# Reading an Interface: A Nanobody on an OmpA Family Protein

The surface that the binder covers is a patch where helix, strand and loop meet, rich in acidic and small polar side chains. It belongs to an OmpA family protein from *Ferrimonas sediminum*, and the binder is a nanobody, a single antibody domain that reaches its target mainly through loops called CDRs. Structures and changes in binding alike are computed here; none is measured. Residues are numbered sequentially along each chain, not by an antibody scheme.

Target sequence: MAILKEVAQRLKHNPRAIAVTGHTDDRGSASYNQQLGLARADSASRALAEMGVDESKLDSSSAGESQPWKSNDSSEGRAANRRVEIRRD

Starting binder sequence: EVQLVESGGGLVQPGGSLRLSCAASGFSISDYTLAWFRQAPGKEREGVSGINLRLGFTYYADSVKGRFTISSDNAKNTVYLQMNSLRPEDTAVYYCARLQPEYSRGLRAILYEYWGKGTLVTVSS

Co-folded model of the target and the binder:
Amino acid sequence: MAILKEVAQRLKHNPRAIAVTGHTDDRGSASYNQQLGLARADSASRALAEMGVDESKLDSSSAGESQPWKSNDSSEGRAANRRVEIRRD
Amino acid sequence: EVQLVESGGGLVQPGGSLRLSCAASGFSISDYTLAWFRQAPGKEREGVSGINLRLGFTYYADSVKGRFTISSDNAKNTVYLQMNSLRPEDTAVYYCARLQPEYSRGLRAILYEYWGKGTLVTVSS
Repeated sequence: MAILKEVAQRLKHNPRAIAVTGHTDDRGSASYNQQLGLARADSASRALAEMGVDESKLDSSSAGESQPWKSNDSSEGRAANRRVEIRRD
Repeated sequence: EVQLVESGGGLVQPGGSLRLSCAASGFSISDYTLAWFRQAPGKEREGVSGINLRLGFTYYADSVKGRFTISSDNAKNTVYLQMNSLRPEDTAVYYCARLQPEYSRGLRAILYEYWGKGTLVTVSS
């Protein structure tokens, strides 16, 4: 909550698009993980909008399991892969 | 063939209302996100509002929030934009568009893969 609120404050005046991308680990089907990633991205985007970020600049998408941050072979790696990335464009 | 056909544009006085329709064919709107864009003369096309029918949510540009309402009639395969409290700066050609599937929301035009031809809305005294 506090981290997302600080991100929203920086983004309120951003003139460019804000890409919100959801990611998963490799458990489950690729199709299921695509939809799970979308749900994560949408939750983050909705929170940013509630905190004052202009909805017209929020692009929500999912990479599903296809872009791991860490190895999926360990529980710690899988936990790190279950993430939302927020990038200014 | 995917088609989006807008209608309902016209001339209206400031403070008035219009309802735009976007009739879709070649796909079911219930599986997609559709959005309205607008382009005033000499300006870039800008996102106005979107509706994600698969997940059941709507979103708006700050400039129209509280004045415009996006909705749908799935049986008619049609999306609507109810525009209230219209201002001269709302004058534009309004377009309906369908979002590419890896996105659930967004109001940048480059994210959209199918477009209607537009309907003109003029807000003037």

In the starting model, CDR3 does most of the work. Its backbone pairs with the target's S60 and S62, R105 forms a salt bridge with the target's E55, and R108 does so with D59 and D89. Y103 and L111 pack on D59, and L107 packs on S56. From CDR2, R54 hydrogen-bonds to Q35 and F57 packs on D42. This design is the first reference. Each step modifies the current reference, which changes only when a variant is predicted to bind better.

## 1. T to P at position 58, E to G at position 102, S to L at position 104

T58, in CDR2, has no steady contact with the target. In CDR3, E102 pairs through its backbone with the target's S62, while S104 hydrogen-bonds to D42 and pairs through its backbone with S60. From what the model says, the three replacements together likely diminish binding, and by a large margin. No reliable placement of the variant emerges, so the reference stands. Proline's rigid ring may disturb CDR2, but the trio cannot be separated.

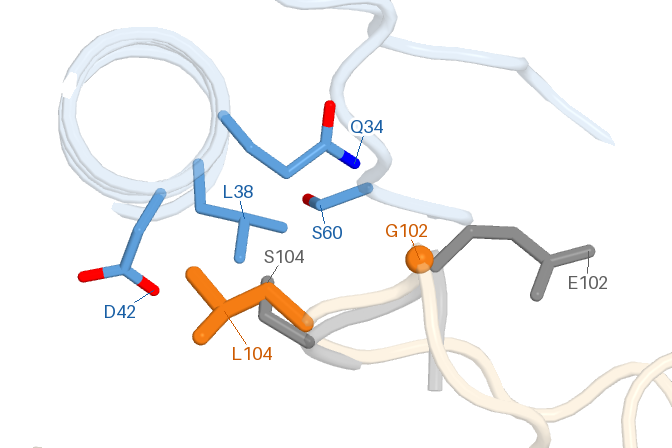
S104L and E102G near target residues Q34, L38, D42 and S60; old side chains are gray, new ones orange, and the target's residues blue. Dashes in these pictures mark polar contacts in a single prediction; the description keeps to bonds found in a majority of the models.

## 2. R to N at position 54, G to K at position 106, L to V at position 111

R54 in CDR2 hydrogen-bonds to the target's Q35. In CDR3, G106 lightly touches L58 and D59, and L111 packs on D59. The likely effect of this set is that binding gets much weaker. The model cannot place the variant with confidence, and the reference is kept. Valine is smaller than leucine and may cover D59 less well, though either of the other replacements could be responsible.

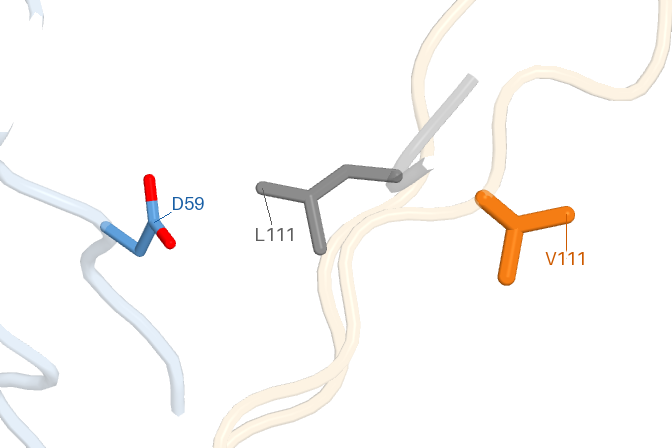
L111V beside target residue D59, with the variant laid onto the earlier design's pose.

## 3. S to I at position 104, L to S at position 107

Both positions are in CDR3. S104 hydrogen-bonds to the target's D42 and pairs through its backbone with S60; L107 packs on S56. Swapping in isoleucine and serine will, by prediction, leave the binder a far weaker binder of the target. With no dependable pose to inspect, the new contacts are unknown, and the reference does not change. Serine is smaller than leucine and probably packs less against S56, but the pair does not show which replacement matters more.

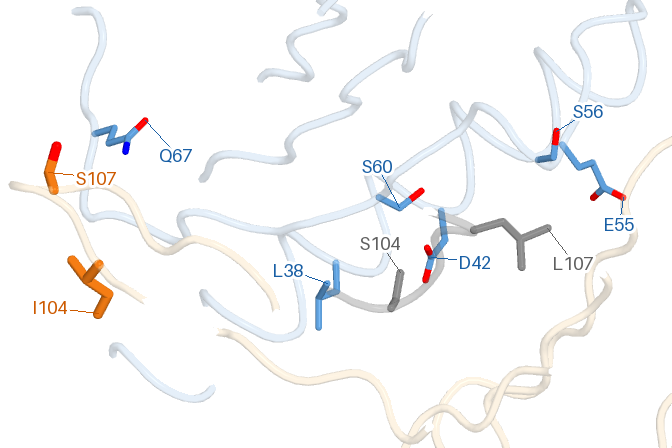
S104I and L107S near target residues L38, D42, E55, S56, S60 and Q67, laid onto the earlier design's pose.

## 4. Y to W at position 59

Y59 sits in CDR2 and makes only slight contact with the target's E55. The Y to W substitution is predicted to reduce affinity for the target severely. The reference keeps its tyrosine, since the model finds no trustworthy placement for the variant. So light a contact does not explain so large a loss; tryptophan's extra bulk may be hard to fit here.

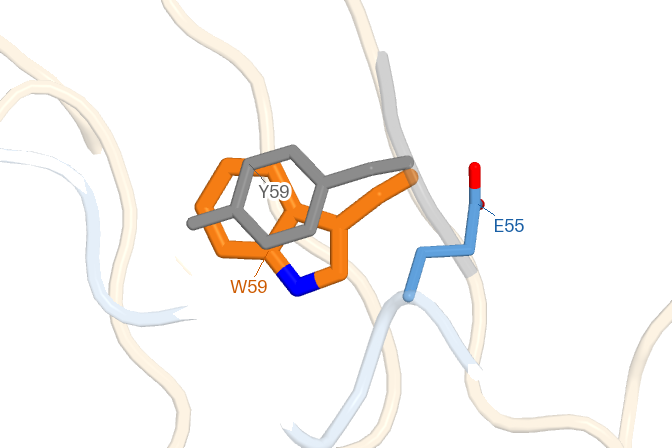
Y59W beside target residue E55.

## 5. R to A at position 105, G to D at position 106

R105, in CDR3, forms a salt bridge with the target's E55, and both packs on S60 and pairs with it through the backbone. Its neighbor G106 lightly touches L58 and D59. The binder is changed by both replacements at once, and what follows for predicted binding is severe impairment. The pose is lost and the reference remains. Together the two remove a positive charge and add a negative one beside an acidic surface, a likely source of the trouble.

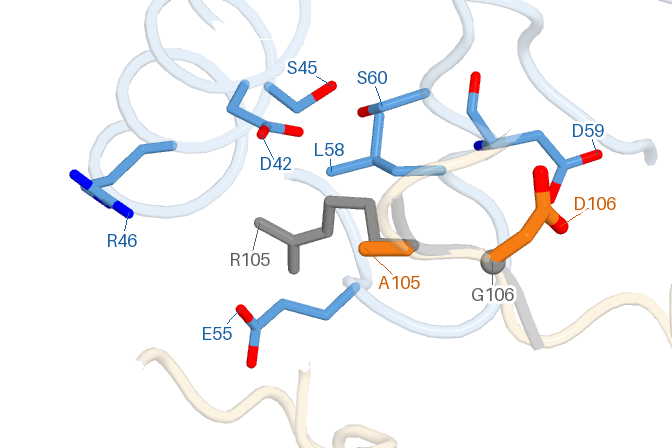
R105A and G106D near target residues D42, S45, R46, E55, L58, D59 and S60, laid onto the earlier design's pose.

## 6. L to S at position 107

This replacement, seen earlier in a pair, now stands alone. L107 packs on the target's S56. From what the model says, L to S at position 107 likely diminishes binding, again by a wide margin. The variant has no confident placement, so the reference keeps leucine. In this sequence the smaller, more polar serine probably cannot replace leucine's packing.

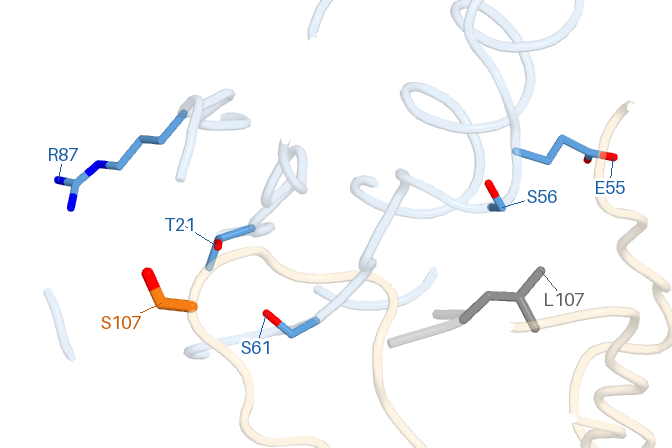
L107S near target residues T21, E55, S56, S61 and R87, laid onto the earlier design's pose.

## 7. S to T at position 30

S30 lies in CDR1 and has no steady contact with the target. The likely effect of threonine here is that binding gets neither stronger nor weaker. T30 also finds no steady contact, which fits the result: a small change away from the interface has little to act on. The reference retains S30.

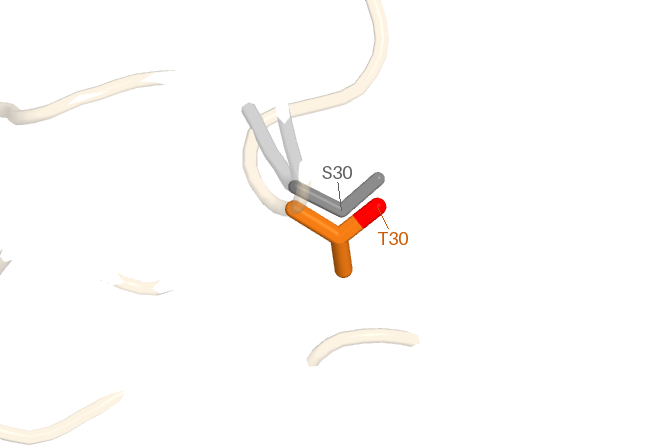
S30T, with no target residue close enough to be drawn.

## 8. F to L at position 57

F57, in CDR2, packs on the target's D42. Swapping in leucine will, by prediction, leave the binder a stronger binder of the target, so this variant becomes the reference. L57 itself only grazes D42 and R46. Nearby, however, the binder's L55 now packs on D42 and hydrogen-bonds to R46 through its backbone, while K65 packs on E55. R54 loses its hydrogen bond to Q35, and S104 loses its own to D42. The smaller side chain at 57 may give L55 room to approach.

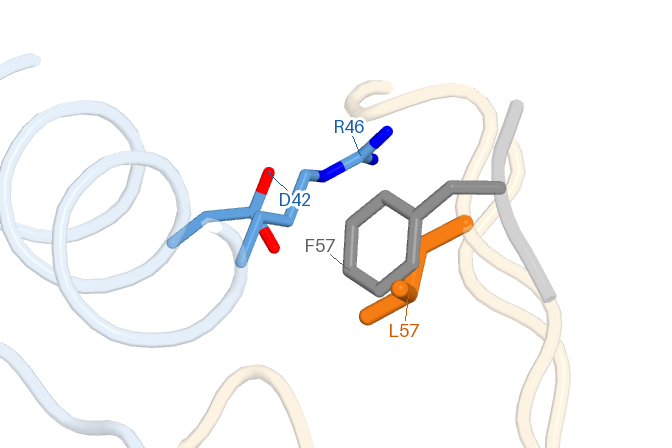
F57L near target residues D42 and R46.

## 9. L to P at position 55, E to D at position 102

L55 packs on the target's D42 and hydrogen-bonds to R46 through its backbone. E102 pairs through its backbone with S62. The combined substitution is predicted to reduce affinity for the target, and the reference is unchanged. P55 has no steady contact. D102 keeps the S62 pairing and gains a hydrogen bond to Q34; elsewhere D62 packs on D54, and S104 regains its hydrogen bond to D42. The losses at 55 probably outweigh these gains, though the two replacements are not tested apart.

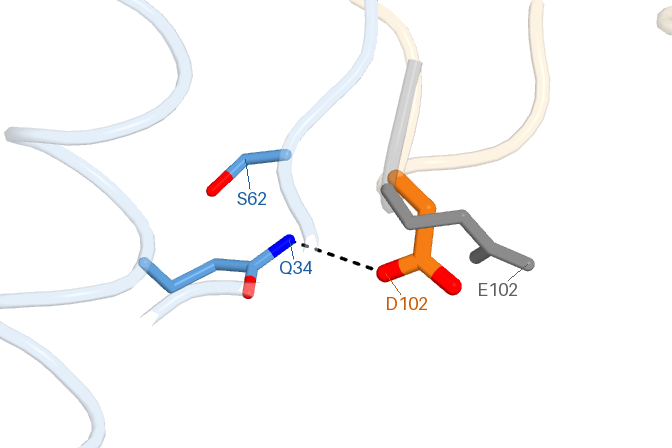
E102D near target residues Q34 and S62.

## 10. L to F at position 55, L to S at position 107

In the reference, L55 packs on the target's D42 and hydrogen-bonds through its backbone to R46, while L107 packs on S56. The binder is changed at both places, and what follows for predicted binding is marked impairment. No pose is reliable, and the reference carries on. Serine at 107 also does harm alone in the starting design, but the background now differs, and the contacts do not settle the cause.

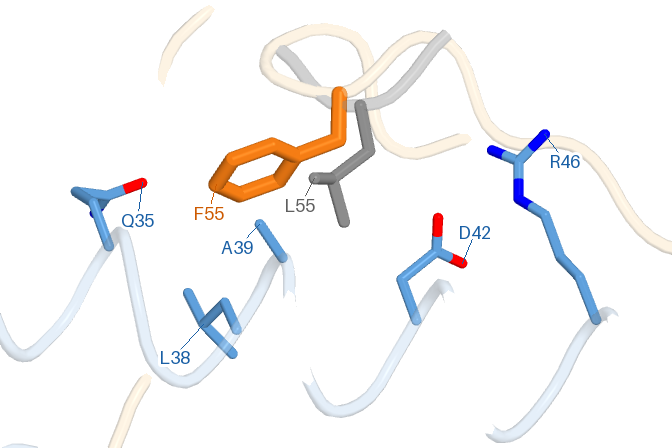
L55F near target residues Q35, L38, A39, D42 and R46, laid onto the earlier design's pose.

## 11. R to K at position 54, L to F at position 55, Y to W at position 59

All three positions are in CDR2. R54 now barely reaches the target's Q35, L55 packs on D42 and hydrogen-bonds through its backbone to R46, and Y59 brushes E55. From what the model says, this trio likely diminishes binding greatly. It yields no confident placement, and the reference holds. The bulk of tryptophan is again a plausible cause, given the loss it brings alone in step 4, but the other two are not cleared.

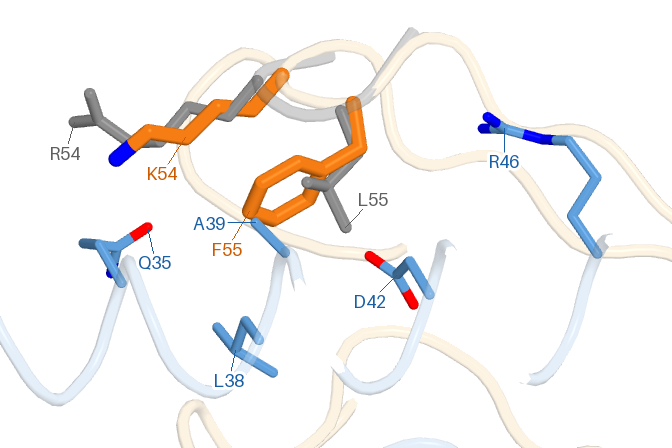
L55F and R54K near target residues Q35, L38, A39, D42 and R46.

## 12. S to I at position 104, L to S at position 107

The pair from step 3 returns, now with L57 in the reference. S104 pairs through its backbone with the target's S60, and L107 packs on S56. The likely effect is that binding gets far weaker. The model once more fails to settle on a pose, and the reference stays. Leucine at 57 evidently does not make this pair acceptable in the model; the contacts do not say why.

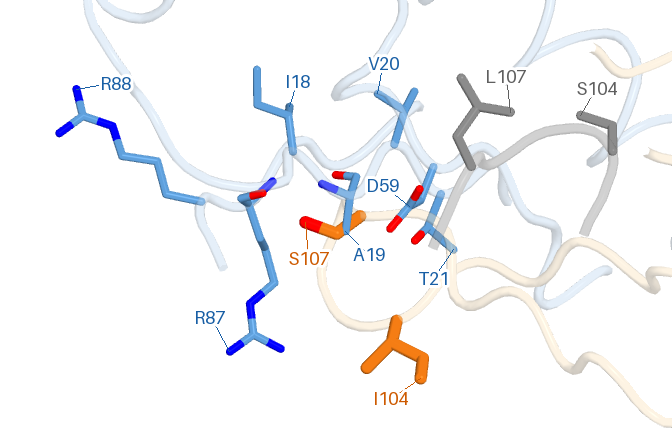
S104I and L107S near target residues I18, A19, V20, T21, D59, R87 and R88, laid onto the earlier design's pose.

## 13. L to F at position 55, E to G at position 102, S to I at position 104

L55 packs on the target's D42 and hydrogen-bonds through its backbone to R46. E102 and S104 pair through their backbones with S62 and S60. Swapping in these three will, by prediction, leave the binder a much weaker binder of the target, and the reference is retained. Yet F55 packs on L38 and A39 and keeps its bond to R46, I104 packs on L38, D42 and S60, and both backbone pairings persist. Y103 no longer packs on D59. That one loss hardly explains the size of the drop.

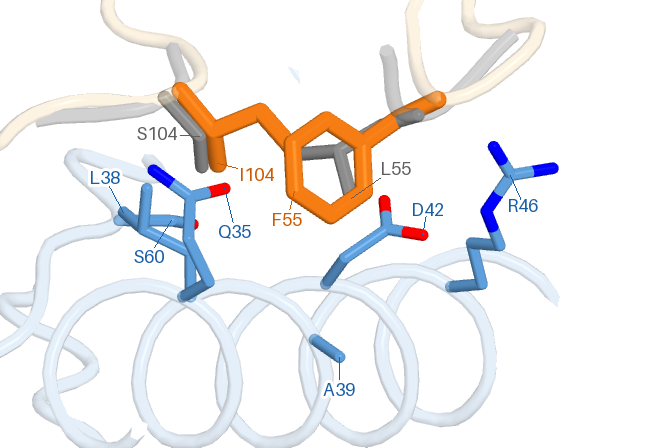
L55F and S104I near target residues Q35, L38, A39, D42, R46 and S60.

## 14. E to G at position 102

E102 pairs through its backbone with the target's S62. The E to G substitution, by itself, is predicted to reduce affinity for the target, so the reference keeps glutamate. G102 preserves the pairing, which does not need a side chain, and D62 gains packing on D54. But L55 no longer packs on D42, and R105 loses a hydrogen bond to the backbone of E55. These indirect losses are the likelier cost.

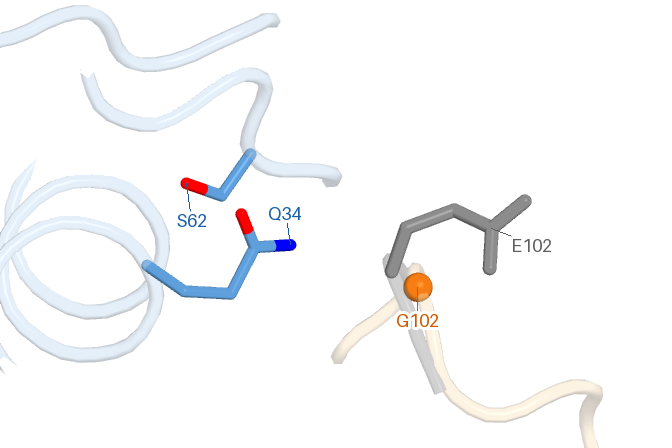
E102G near target residues Q34 and S62.

## 15. L to F at position 55, E to G at position 102, L to S at position 107

L55 packs on the target's D42 and hydrogen-bonds through its backbone to R46; E102 pairs with S62; L107 packs on S56. The binder is changed at all three places, and what follows for predicted binding is enhancement. This variant is the new reference. F55 keeps both of leucine's contacts and adds L38 and A39. G102 keeps its pairing. S107 packs on K57 and hydrogen-bonds to D59 through both side chain and backbone. Y59 now packs on S56, and D62 contacts D54, while K65 stops packing on E55. Phenylalanine's larger surface probably helps, but the credit belongs to the combination.

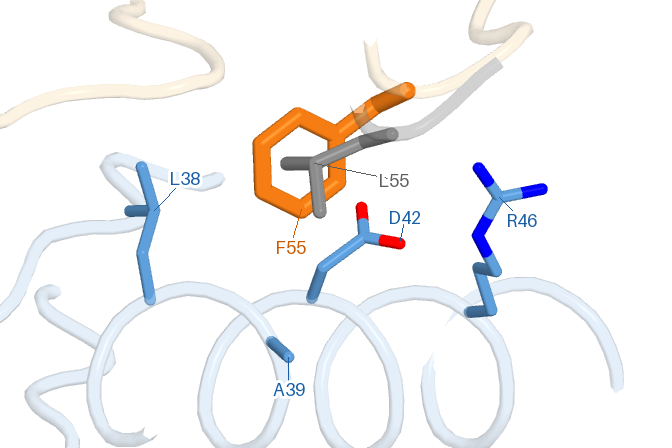
L55F near target residues L38, A39, D42 and R46.

## 16. L to F at position 57, S to I at position 104

L57 barely touches the target's D42 and R46. S104 packs on L38 and pairs through its backbone with S60. From what the model says, this pair likely enhances binding, and it is carried forward as the reference. F57 packs on R46. I104 packs on L38, D42 and S60 and keeps the pairing, and R54 recovers its hydrogen bond to Q35. D62 loses a backbone hydrogen bond to D54, and K65 its salt bridge with E55. Isoleucine's larger, greasy side chain probably suits L38, though the share due to each replacement is unknown.

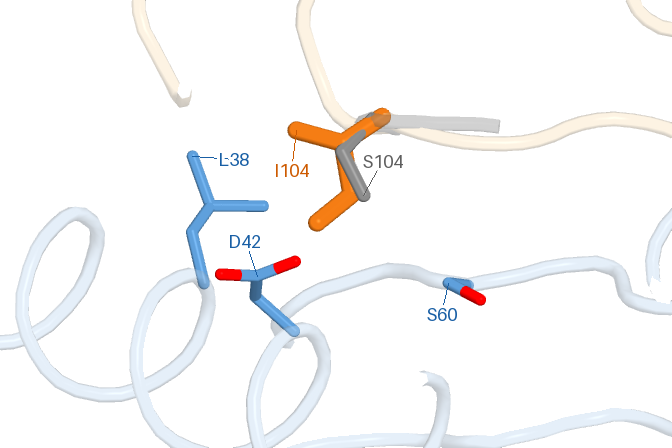
S104I near target residues L38, D42 and S60.

## 17. R to G at position 54, F to Y at position 57, S to L at position 107

R54 hydrogen-bonds to the target's Q35, F57 packs on R46, and S107 packs on K57 and hydrogen-bonds to D59. The likely effect of the three replacements is that binding gets much weaker. No confident pose remains, and the reference survives intact. Leucine cannot replace the hydrogen bond made by serine's side chain, which may contribute, but the other two changes are equally open to blame.

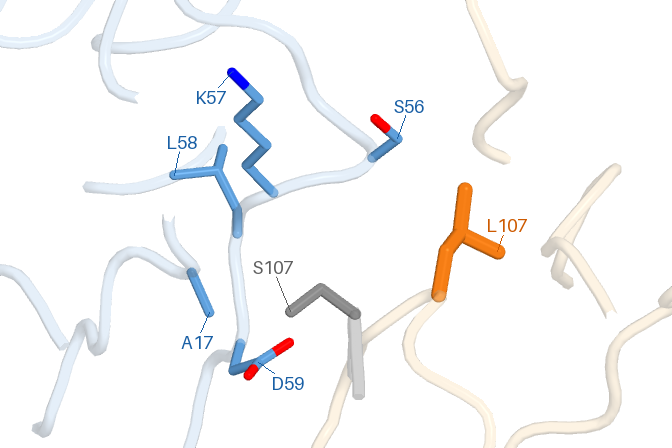
S107L near target residues A17, S56, K57, L58 and D59.

## 18. Y to H at position 59, R to L at position 105

Y59 packs on the target's E55 and S56. R105 forms salt bridges with D42 and E55, packs on S45, L58 and S60, and pairs through its backbone with S60, despite lying near the like-charged R46. Swapping in histidine and leucine will, by prediction, leave the binder a far weaker binder of the target. The variant cannot be placed reliably, and the reference stands. Leucine has no charge with which to answer the two acids, a probable reason, though histidine may add to the loss.

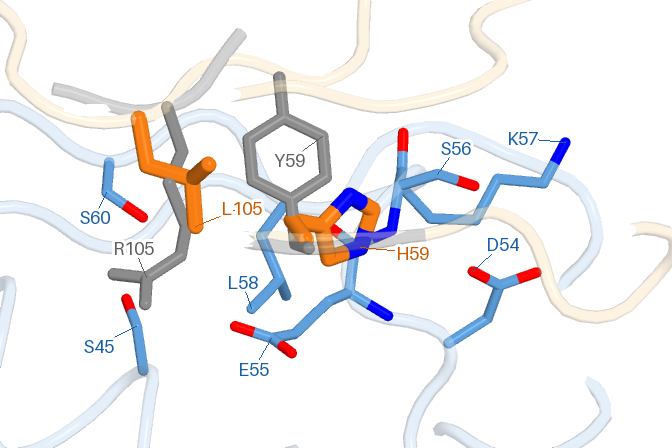
R105L and Y59H near target residues S45, D54, E55, S56, K57, L58 and S60, laid onto the earlier design's pose.

## The best design and what the target wants

The best design is the one adopted in step 16, predicted to bind far better than the start. It differs from the start by L55F, E102G, S104I and L107S; position 57 is phenylalanine again.

Final binder sequence: EVQLVESGGGLVQPGGSLRLSCAASGFSISDYTLAWFRQAPGKEREGVSGINLRFGFTYYADSVKGRFTISSDNAKNTVYLQMNSLRPEDTAVYYCARLQPGYIRGSRAILYEYWGKGTLVTVSS

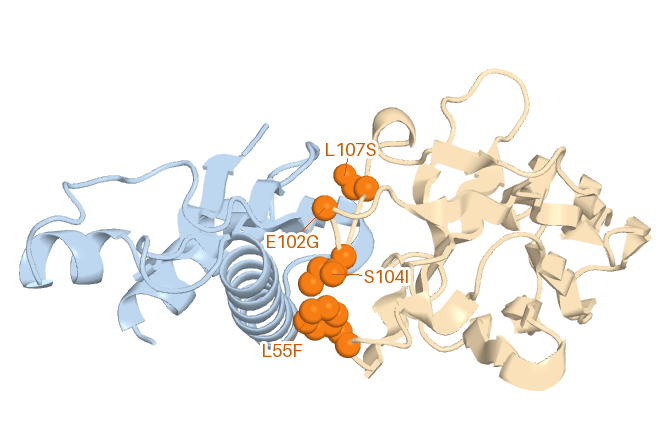
The whole final complex, with the target pale blue, the binder pale orange, and side chains that differ from the start as orange spheres.

Whether this design binds in reality is unknown. What the predictions favor is a positive charge at the center of CDR3, facing the target's acids. R105 answers D42 and E55, and both variants that replace it with an uncharged side chain fail badly, though each carries a second change. R108 plays a similar part against D59 but is never tested.

Around that charge, the predictions favor greasy side chains over the target's helix. F55 covers L38, A39 and D42, and I104 covers L38, D42 and S60. Both depend on their surroundings: each also appears in variants that fare much worse. Position 57 accepts phenylalanine or leucine, according to its neighbors. Tyrosine is favored at 59, where tryptophan alone is costly. R54 can hydrogen-bond to Q35, and every set that replaces it fares much worse, but never in isolation; one improved model also lacks that bond.

At the strand edge, the backbone pairings of positions 102 and 104 with S62 and S60 matter more visibly than the side chain at 102. Glycine there weakens binding alone yet belongs to the best combination. Serine at 107 likewise harms the starting design but later hydrogen-bonds to D59.

The predictions advise against extra bulk at 59 and loss of charge at 105, and urge caution with proline at 55 or 58 and a charged side chain at 106, which appear only in losing combinations. Above all, they favor judging a replacement together with its neighbors, because the same residue can hurt in one background and serve in another.